A glutamate projects from a helix of the target, a bacterial DUF2493 domain-containing protein, beside a hydrophobic patch where that helix meets a sheet. The binder is a nanobody modelled across both features.

Target sequence: MRTIIAGSRNFNDYELLCAVIESCPWEITTIVSGKARGADSLGEKYAKDNDIPVDEFPANWNLHGKGAGPIRNQQMAENAEALIVLWDGISTGTKDMISRARKSNLKIMIYIYTTGKLVFN

Starting nanobody: QVQLQESGGGLVQAGGSLRLSCAASGTISRIKIEGWYRQAPGKEREFVATIFRPRRTLYADSVKGRFTISRDNAKNTVYLQMNSLKPEDTAVYYCAVFQRKKRYTKYWGQGTQVTVSS

Predicted complex (target, then binder):
């Protein structure tokens, strides 16, 4: 499945990210990245370390300004089949990504690393 | 490349306990994460637990506090201790391992039936 790896920009635990990705019950064929810092960047590192193709969806801040994040999140949701998030439970950018993935009927794995809660949709 | 053999399933009454085992053989180098999954009839396979270095663990919320995953490195065996079993825990339980060598590759066991009667 084409899988978005997303989450909080301050997330920096690569070993935990690997374990969360590898705990998902579906096969990952392509990693879809929003090119943000934190979880997005570590997802790209995971793809590189495991020879998994990456499709990149950078936000176009010059064209869209403040709306670039949500537009990029919508583009990813339309081009993926699944979402894995590493979330502090607070970040609104990650909440926006989850909301768009639900509307697009993606398979969703949410790990809230501040509480240790792991939820599937 | 990797062969997985599950054992320890069976029939147990609600409130009971079982211990599942998964022995790995073959090209077991570079295995860094091992896990348990389950599938009930007519349902999708779901995550139960994983163990990864240096002994960190993840659990599905539905089993947290009741199930414990552990590993014996000398025997290349991972265990799932299941306590306070409920009828909704009835499923085929699969062991899986992950290798990160060239591609993301998941290897599955054949499964072991766990049946919890009320």
């Amino acid at each position: 499945m084409r899988t978005i790896i997303a989450g909080s920009r301050n997330f920096n635990d690569y070993e935990l990210l690997c374990a969360v990705i590898e705990s998902c019950p579906w096969e990952i064929t392509t990693i879809v990245s929003g090119k943000a810092r934190g979880a997005d960047s570590l997802g790209e590192k995971y793809a590189k370390d495991n020879d998994i193709p990456v499709d990149e969806f950078p936000a176009n801040w010059n064209l869209h300004g403040k709306g670039a994040g949500p537009i990029r999140n919508q583009q990813m949701a339309e081009n993926a089949e699944a979402l894995i998030v590493l979330w502090d439970g607070i970040s609104t950018g990650t909440k926006d990504m989850i909301s768009r993935a639900r509307k697009s009927n993606l398979k969703i794995m949410i790990y809230i690393y501040t509480t240790g809660k792991l939820v599937f949709n | 490349q990797v062969q997985l053999q599950e054992s320890g399933g069976g029939l147990v009454q609600a409130g009971g306990s079982l211990r599942l085992s998964c022995a790995a053989s073959g090209t077991i180098s570079r295995i860094k994460i091992e896990g348990w999954y389950r599938q009930a009839p007519g349902k999708e396979r779901e995550f139960v637990a994983t163990i990864f270095r240096p002994r960190r663990t993840l659990y599905a919320d539905s089993v947290k506090g009741r199930f414990t995953i552990s590993r014996d490195n000398a025997k290349n065996t991972v265990y799932l201790q299941m306590n306070s079993l409920k009828p909704e825990d009835t499923a085929v339980y699969y062991c899986a391992v992950f290798q990160r060598k060239k591609r993301y590759t998941k290897y599955w066991g054949q499964g072991t039936q766990v049946t919890v009667s009320s």

All structures and binding effects described here are computed predictions, and none comes from an experiment. Numbering runs sequentially along each chain, without an antibody scheme, making that glutamate Glu22. Every swap is made in the binder, on the running best.

What does Arg100Tyr in CDR3 do to the starting design? Predicted affinity falls sharply. The arginine lies against target Cys18 and forms a salt bridge with Glu22, whereas the neutral tyrosine only grazes target Asp49. Binder Tyr37 also loses contacts, so removing the charge pair may unsettle this design more widely.

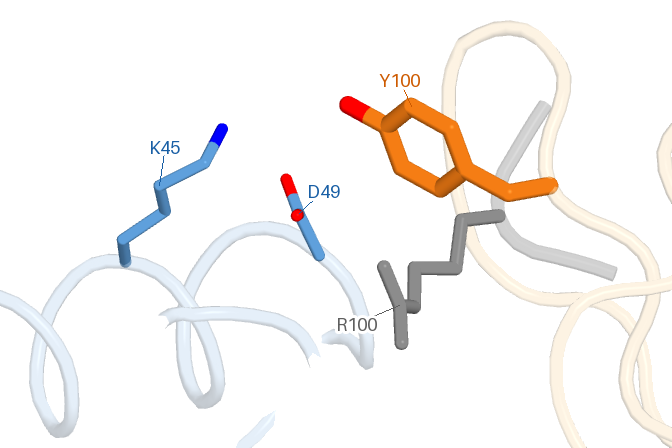
Arg100Tyr near target Lys45 and Asp49, with the old binder overlaid on the new pose (old side chain gray, new orange, target blue). Dashes in these pictures mark polar contacts in a single prediction; only those that persist from model to model count as bonds in the text.

How do Leu58Pro, Arg100Gly and Arg103Trp fare together? They bring a steep fall in predicted affinity. The binder docks differently, with its Trp103 against target Lys107 and Asn121. Gone are the Glu22 salt bridge and the fit of CDR2's Leu58 into the target's hydrophobic patch of Ala19, Val20, Tyr111 and Leu118.

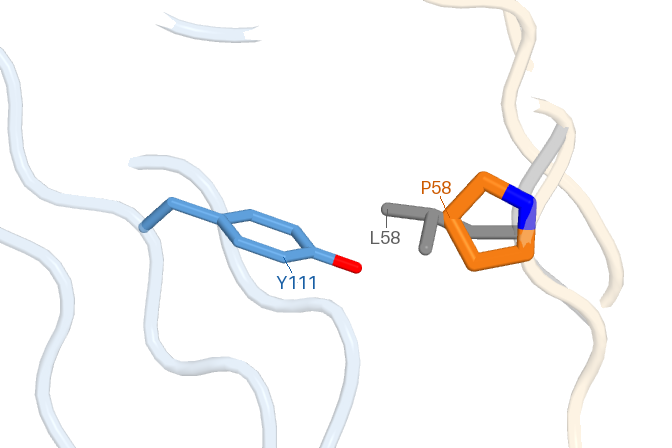
Leu58Pro near target Tyr111, with the old binder overlaid on the new pose.

What follows from Pro54Tyr in CDR2? Predicted affinity falls. Neither residue touches the target steadily, and binder Arg56 even gains contact with target Leu16, so the contacts leave this result unexplained.

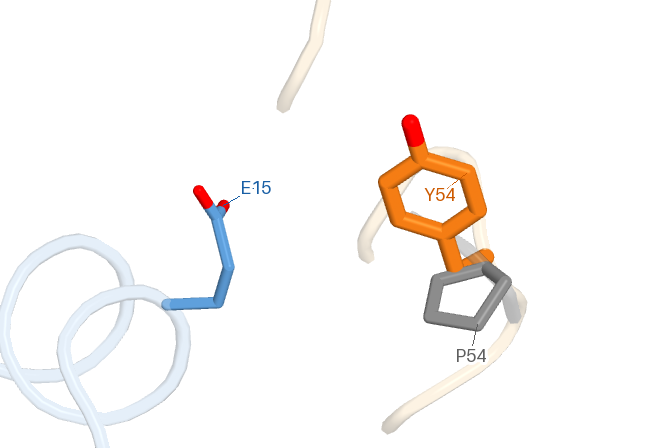
Pro54Tyr near target Glu15.

What if Leu58Gln, Arg103His and Tyr104Leu are combined? Predicted affinity falls a long way, and no reliable bound arrangement emerges. A polar amide probably suits the hydrophobic patch poorly, but the trial also removes the binder's Tyr104 ring from target Glu22 and Ile28.

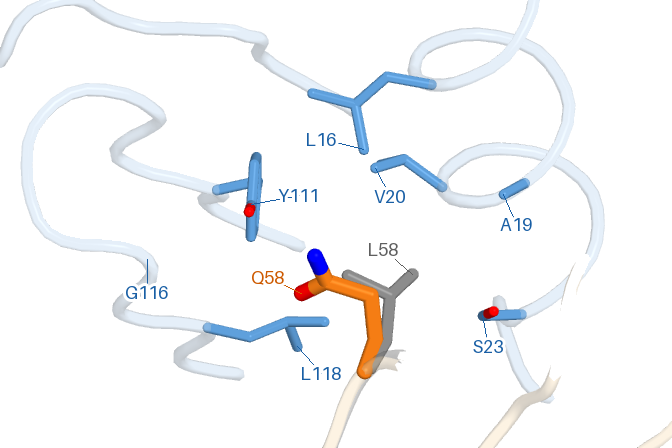
Leu58Gln overlaid on the earlier pose, near target Val20, Tyr111 and Leu118.

Where does pairing Leu58Glu with Phe98Tyr lead? The fall in predicted affinity is large, and the binder's placement becomes uncertain. Burying a carboxylate in the leucine's place would be costly, although the hydroxyl added to binder Phe98, which rests on target Glu22, could also matter.

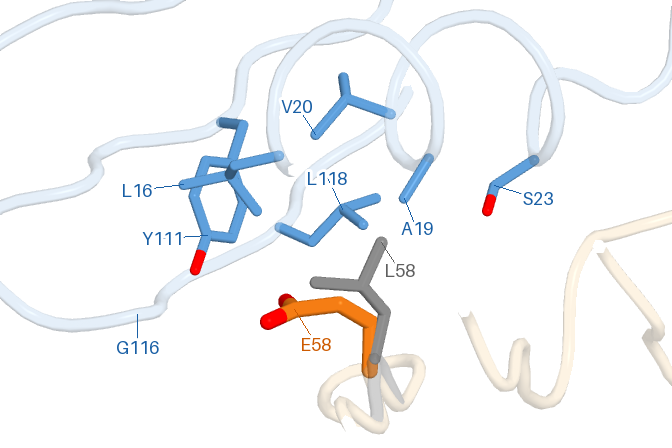
Leu58Glu overlaid on the earlier pose, near target Ala19, Val20 and Leu118.

How about Pro54Tyr, Leu58Thr and Lys106Ser? Predicted affinity falls heavily, with no trustworthy pose to inspect. Threonine is smaller and more polar than leucine, and serine may be too short to keep the lysine's hydrogen bond to the target's Cys24 backbone. The three effects cannot be separated.

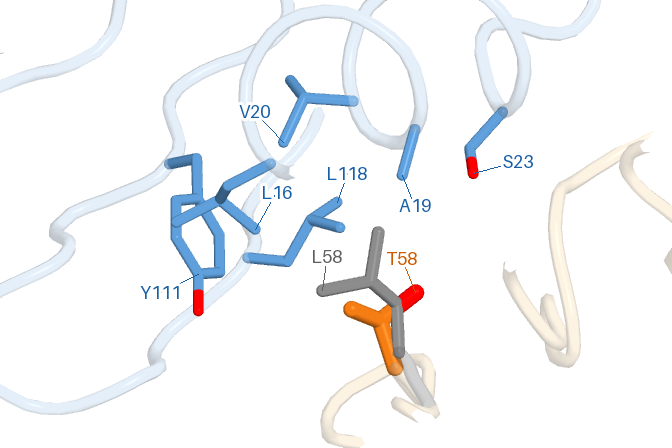
Leu58Thr overlaid on the earlier pose, near target Ala19, Val20 and Tyr111.

What comes of Arg100Leu with Lys102Arg? Predicted affinity falls far below that of the running best. Neither new side chain keeps a steady hold on the target, and binder Tyr37 again loses contacts. Since the old lysine only brushes target Asn50 and Asp51, the lost Glu22 salt bridge seems the likelier cause.

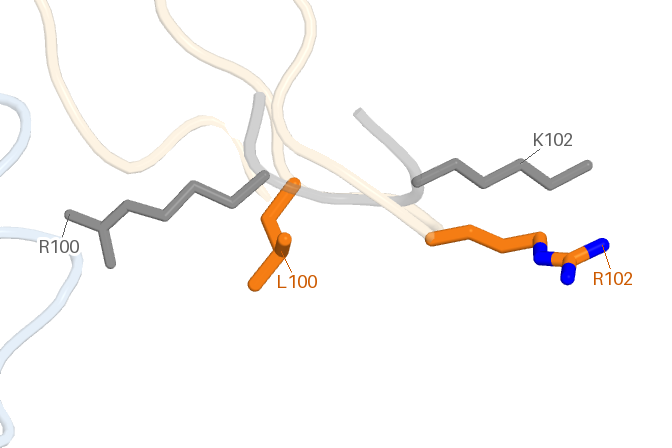
Arg100Leu and Lys102Arg, with the old binder overlaid on the new pose and no target residue near enough to draw.

What is the effect of Ile33Val, Lys102Asn and Lys106Ile? There is a large fall in predicted affinity. The smaller valine keeps target Glu22 but loses Ala19, while the new isoleucine trades the hydrogen bond to target Cys24 for contact with Trp26 and Glu27. The added packing apparently fails to offset the losses.

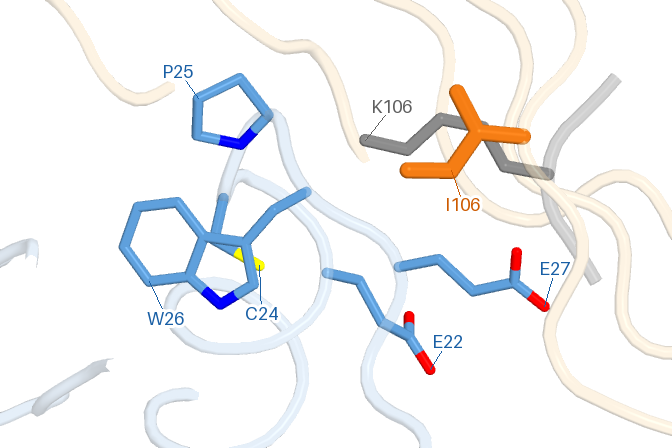
Lys106Ile near target Cys24, Trp26 and Glu27.

What does Leu58Lys do alone? Predicted affinity falls steeply, and the binder finds no dependable position. This trial isolates binder position 58, suggesting that the hydrophobic patch cannot accommodate a charged side chain in place of leucine.

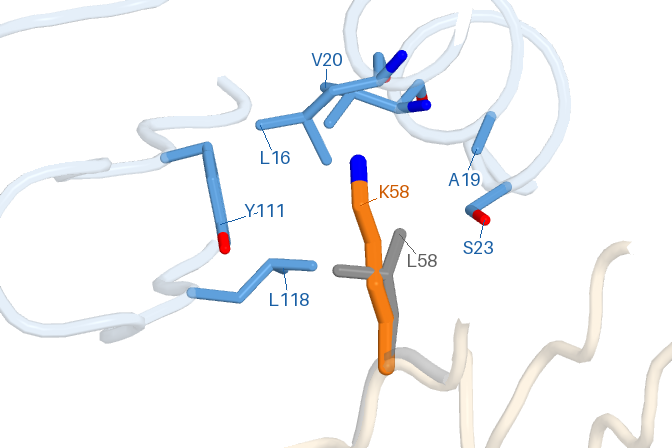
Leu58Lys overlaid on the earlier pose, near target Val20, Tyr111 and Leu118.

How does the design respond to Arg56Ile in CDR2? Predicted affinity rises, and this variant replaces the start as the running best. A salt bridge to target Asp13 gives way to packing along the helix at Glu15, Leu16 and Ala19. Extending the nonpolar contact beside binder Leu58 is plausibly worth more than that charge pair.

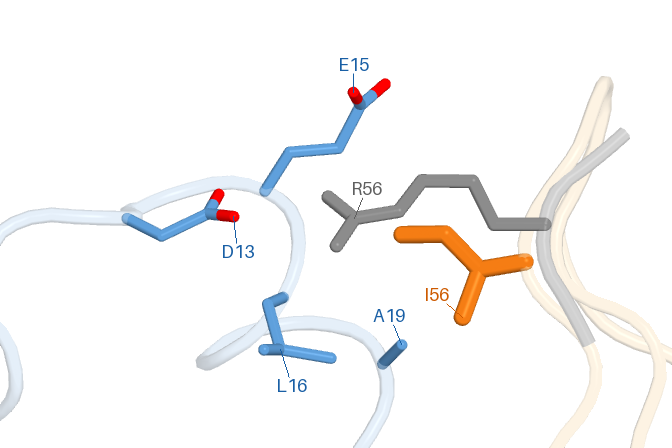
Arg56Ile near target Asp13, Glu15, Leu16 and Ala19.

What happens with Thr50Tyr, also in CDR2? Predicted affinity falls. Tyrosine touches more of the helix, but exchanges threonine's hydrogen bond to target Ser23 for one to Glu22. Binder Glu34 also ends up near target Glu22, and their repulsion may outweigh a new salt bridge from binder Arg53 to target Glu15.

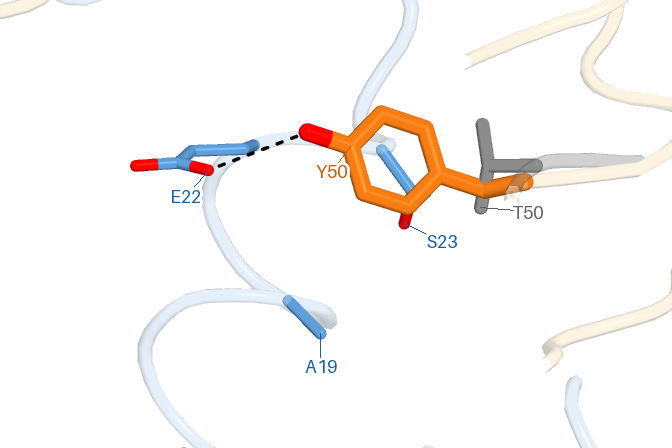
Thr50Tyr near target Ala19, Glu22 and Ser23.

What do Leu58Val, Phe98Leu and Arg100Lys yield? Predicted affinity falls sharply, leaving the docking unresolved. Valine may be too short to fill the hydrophobic patch, though it is not tested alone. Binder Arg100 seems to have less to lose, since in the running best it now merely skims target Asn50.

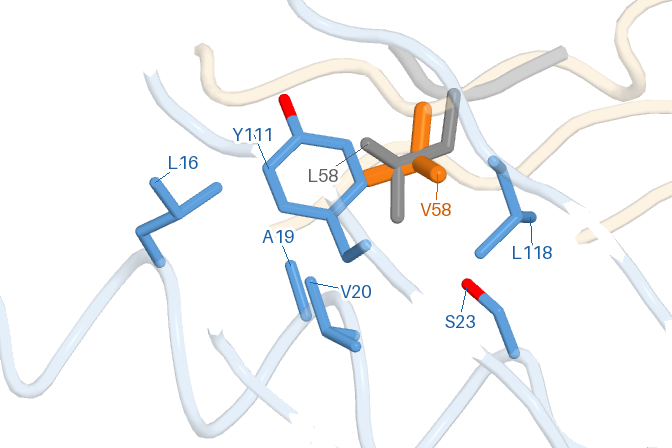
Leu58Val near target Ala19, Val20, Tyr111 and Leu118.

And Leu58Tyr with Arg103Gln and Tyr104Asn? A large fall in predicted affinity follows, without a credible complex. Tyrosine may be too bulky for the leucine's place, and replacing binder Arg103 puts its hydrogen bond to the target's Asp51 backbone at risk.

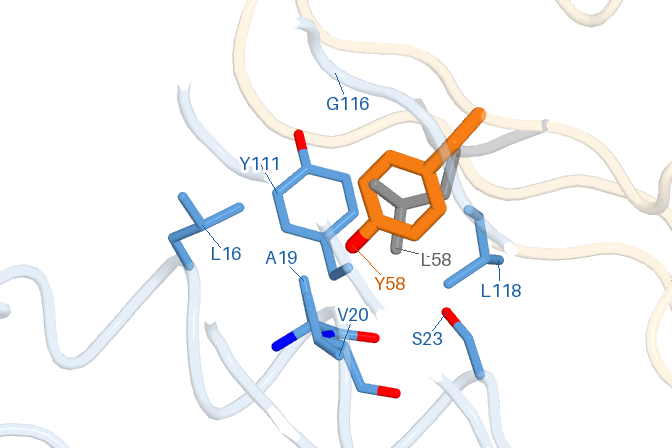
Leu58Tyr near target Val20, Tyr111 and Leu118.

How do Lys32Arg, Arg100Lys and Tyr104Val compare with the running best? Predicted affinity rises, and all three swaps are carried forward. In CDR1, Arg32 forms a salt bridge to target Glu22 where lysine has no lasting contact. Binder Val104 packs against the same glutamate, replacing a loosely engaged tyrosine, while Lys100 touches it lightly. Better engagement of Glu22 may explain the joint gain.

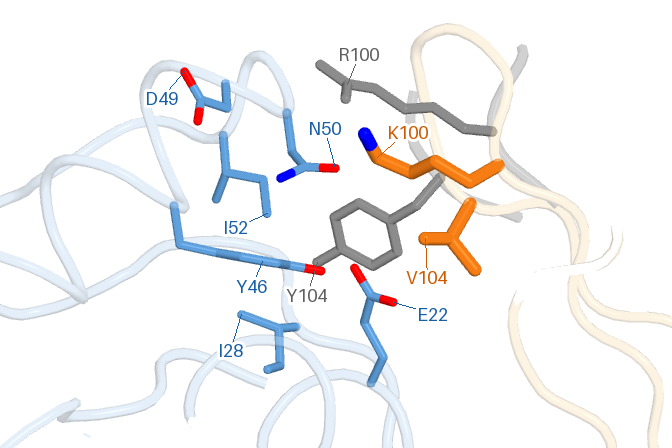
Tyr104Val and Arg100Lys near target Glu22, Ile28 and Asn50.

What results from Ile33Gly plus Pro54Asn? The pair gives a rise in predicted affinity and joins the running best. Glycine gives up isoleucine's contact with target Glu22, which binder Phe52 now meets, and asparagine hydrogen-bonds to target Glu15, which proline hardly reaches. The freed space, the new bond or both could be responsible.

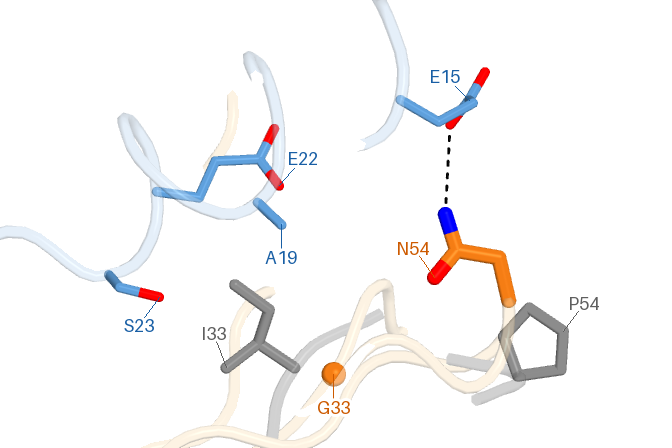
Ile33Gly and Pro54Asn near target Glu15, Ala19 and Glu22.

What does Arg103Lys bring? Predicted affinity holds about level, so the running best stands. Lysine still lies against target Asn50 but lacks the hydrogen bond to the Asp51 backbone, which therefore seems dispensable.

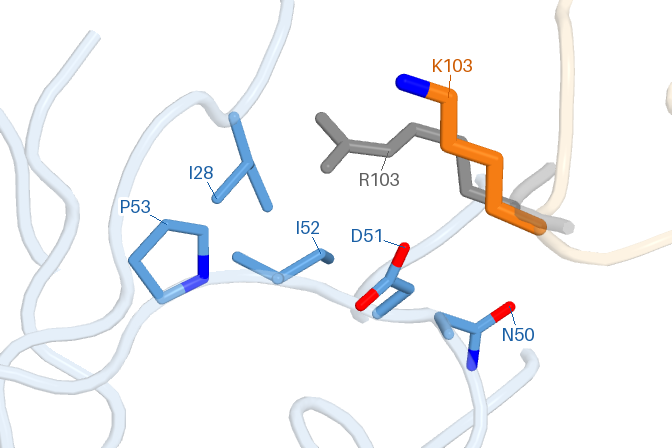
Arg103Lys near target Asn50 and Asp51.

What about Arg103Leu? Predicted affinity is essentially unchanged, and arginine stays. Leucine rests on target Asn50 and Asp51 without the charge or the hydrogen bond, suggesting that this spot accepts varied chemistry.

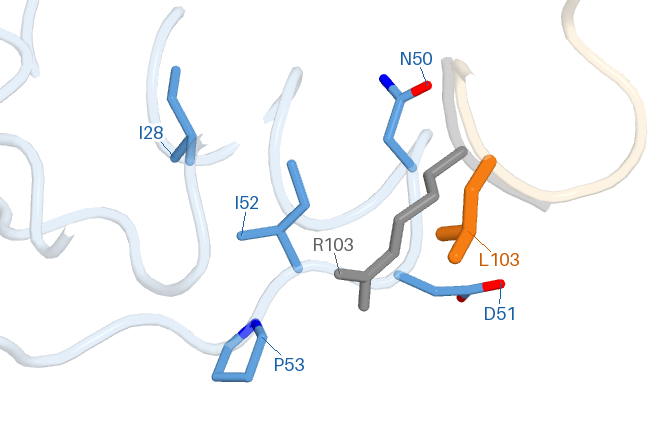
Arg103Leu near target Asn50, Asp51 and Ile52.

How does Lys100Tyr turn out? Predicted affinity scarcely moves, and the swap is not kept. Tyrosine retains the hydrogen bond to the target's Asp49 backbone and drops the one to Asn50. The same residue is costly in the first trial, perhaps because that design has no Arg32 to pair with target Glu22.

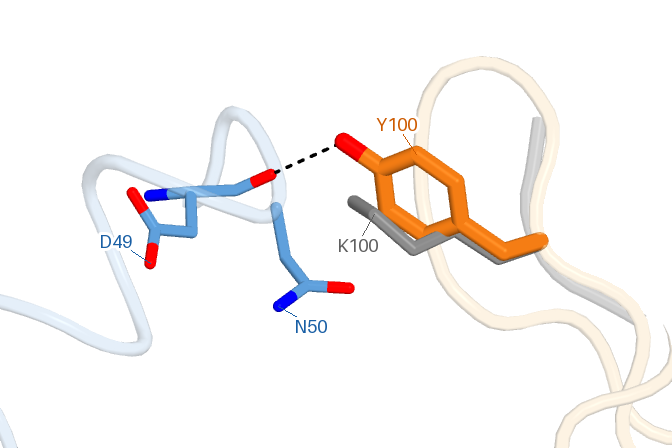
Lys100Tyr near target Asp49 and Asn50.

Where do Phe98Leu and Lys102Gln leave the design? Predicted affinity stays much the same, and neither is adopted. Leucine meets target Glu22 more fully than phenylalanine now does, while glutamine, like lysine, only brushes target Asp49, Asn50 and Asp51.

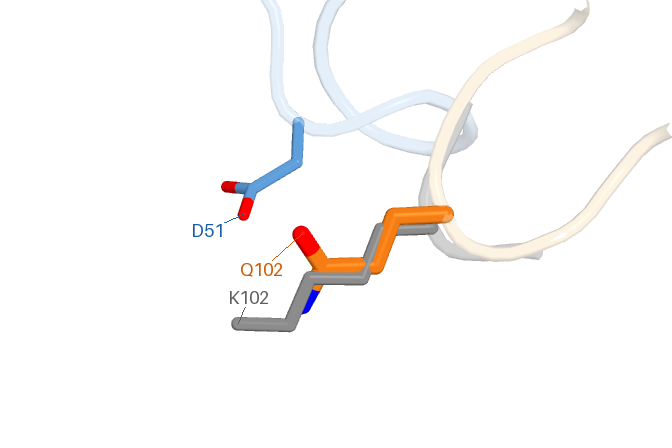
Lys102Gln near target Asp51.

The best design overall carries Lys32Arg, Ile33Gly, Pro54Asn, Arg56Ile, Arg100Lys and Tyr104Val. Its interface is modelled with confidence, and its predicted affinity is far above that of the start.

Final nanobody: QVQLQESGGGLVQAGGSLRLSCAASGTISRIRGEGWYRQAPGKEREFVATIFRNRITLYADSVKGRFTISRDNAKNTVYLQMNSLKPEDTAVYYCAVFQKKKRVTKYWGQGTQVTVSS

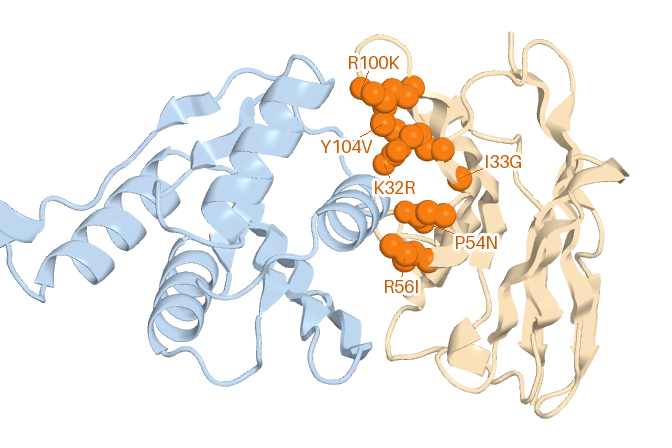
The final complex, with the target pale blue, the binder pale orange and side chains that differ from the start as orange spheres.

Against this target, the predictions favor nonpolar cover for the hydrophobic patch and its helix: leucine at binder position 58 and isoleucine at 56, alongside the unchanged Phe47 and Phe52. They also favor a positive partner for target Glu22, finally binder Arg32, and the small hydrogen-bonding Thr50 opposite target Ser23. Binder Gly33, Asn54 and Val104, like Arg32, are supported only in combination. Binder Tyr37 and Lys106 hydrogen-bond to the target's backbone, though neither is tested alone.

The predictions argue against replacing binder Leu58, since every variant lacking it fares far worse, and against tyrosine at 50 or 54. They also disfavor removing the charge at binder position 100 while it pairs with target Glu22. Once Arg32 fills that role, binder positions 98, 100, 102 and 103 tolerate the swaps tried with little predicted effect.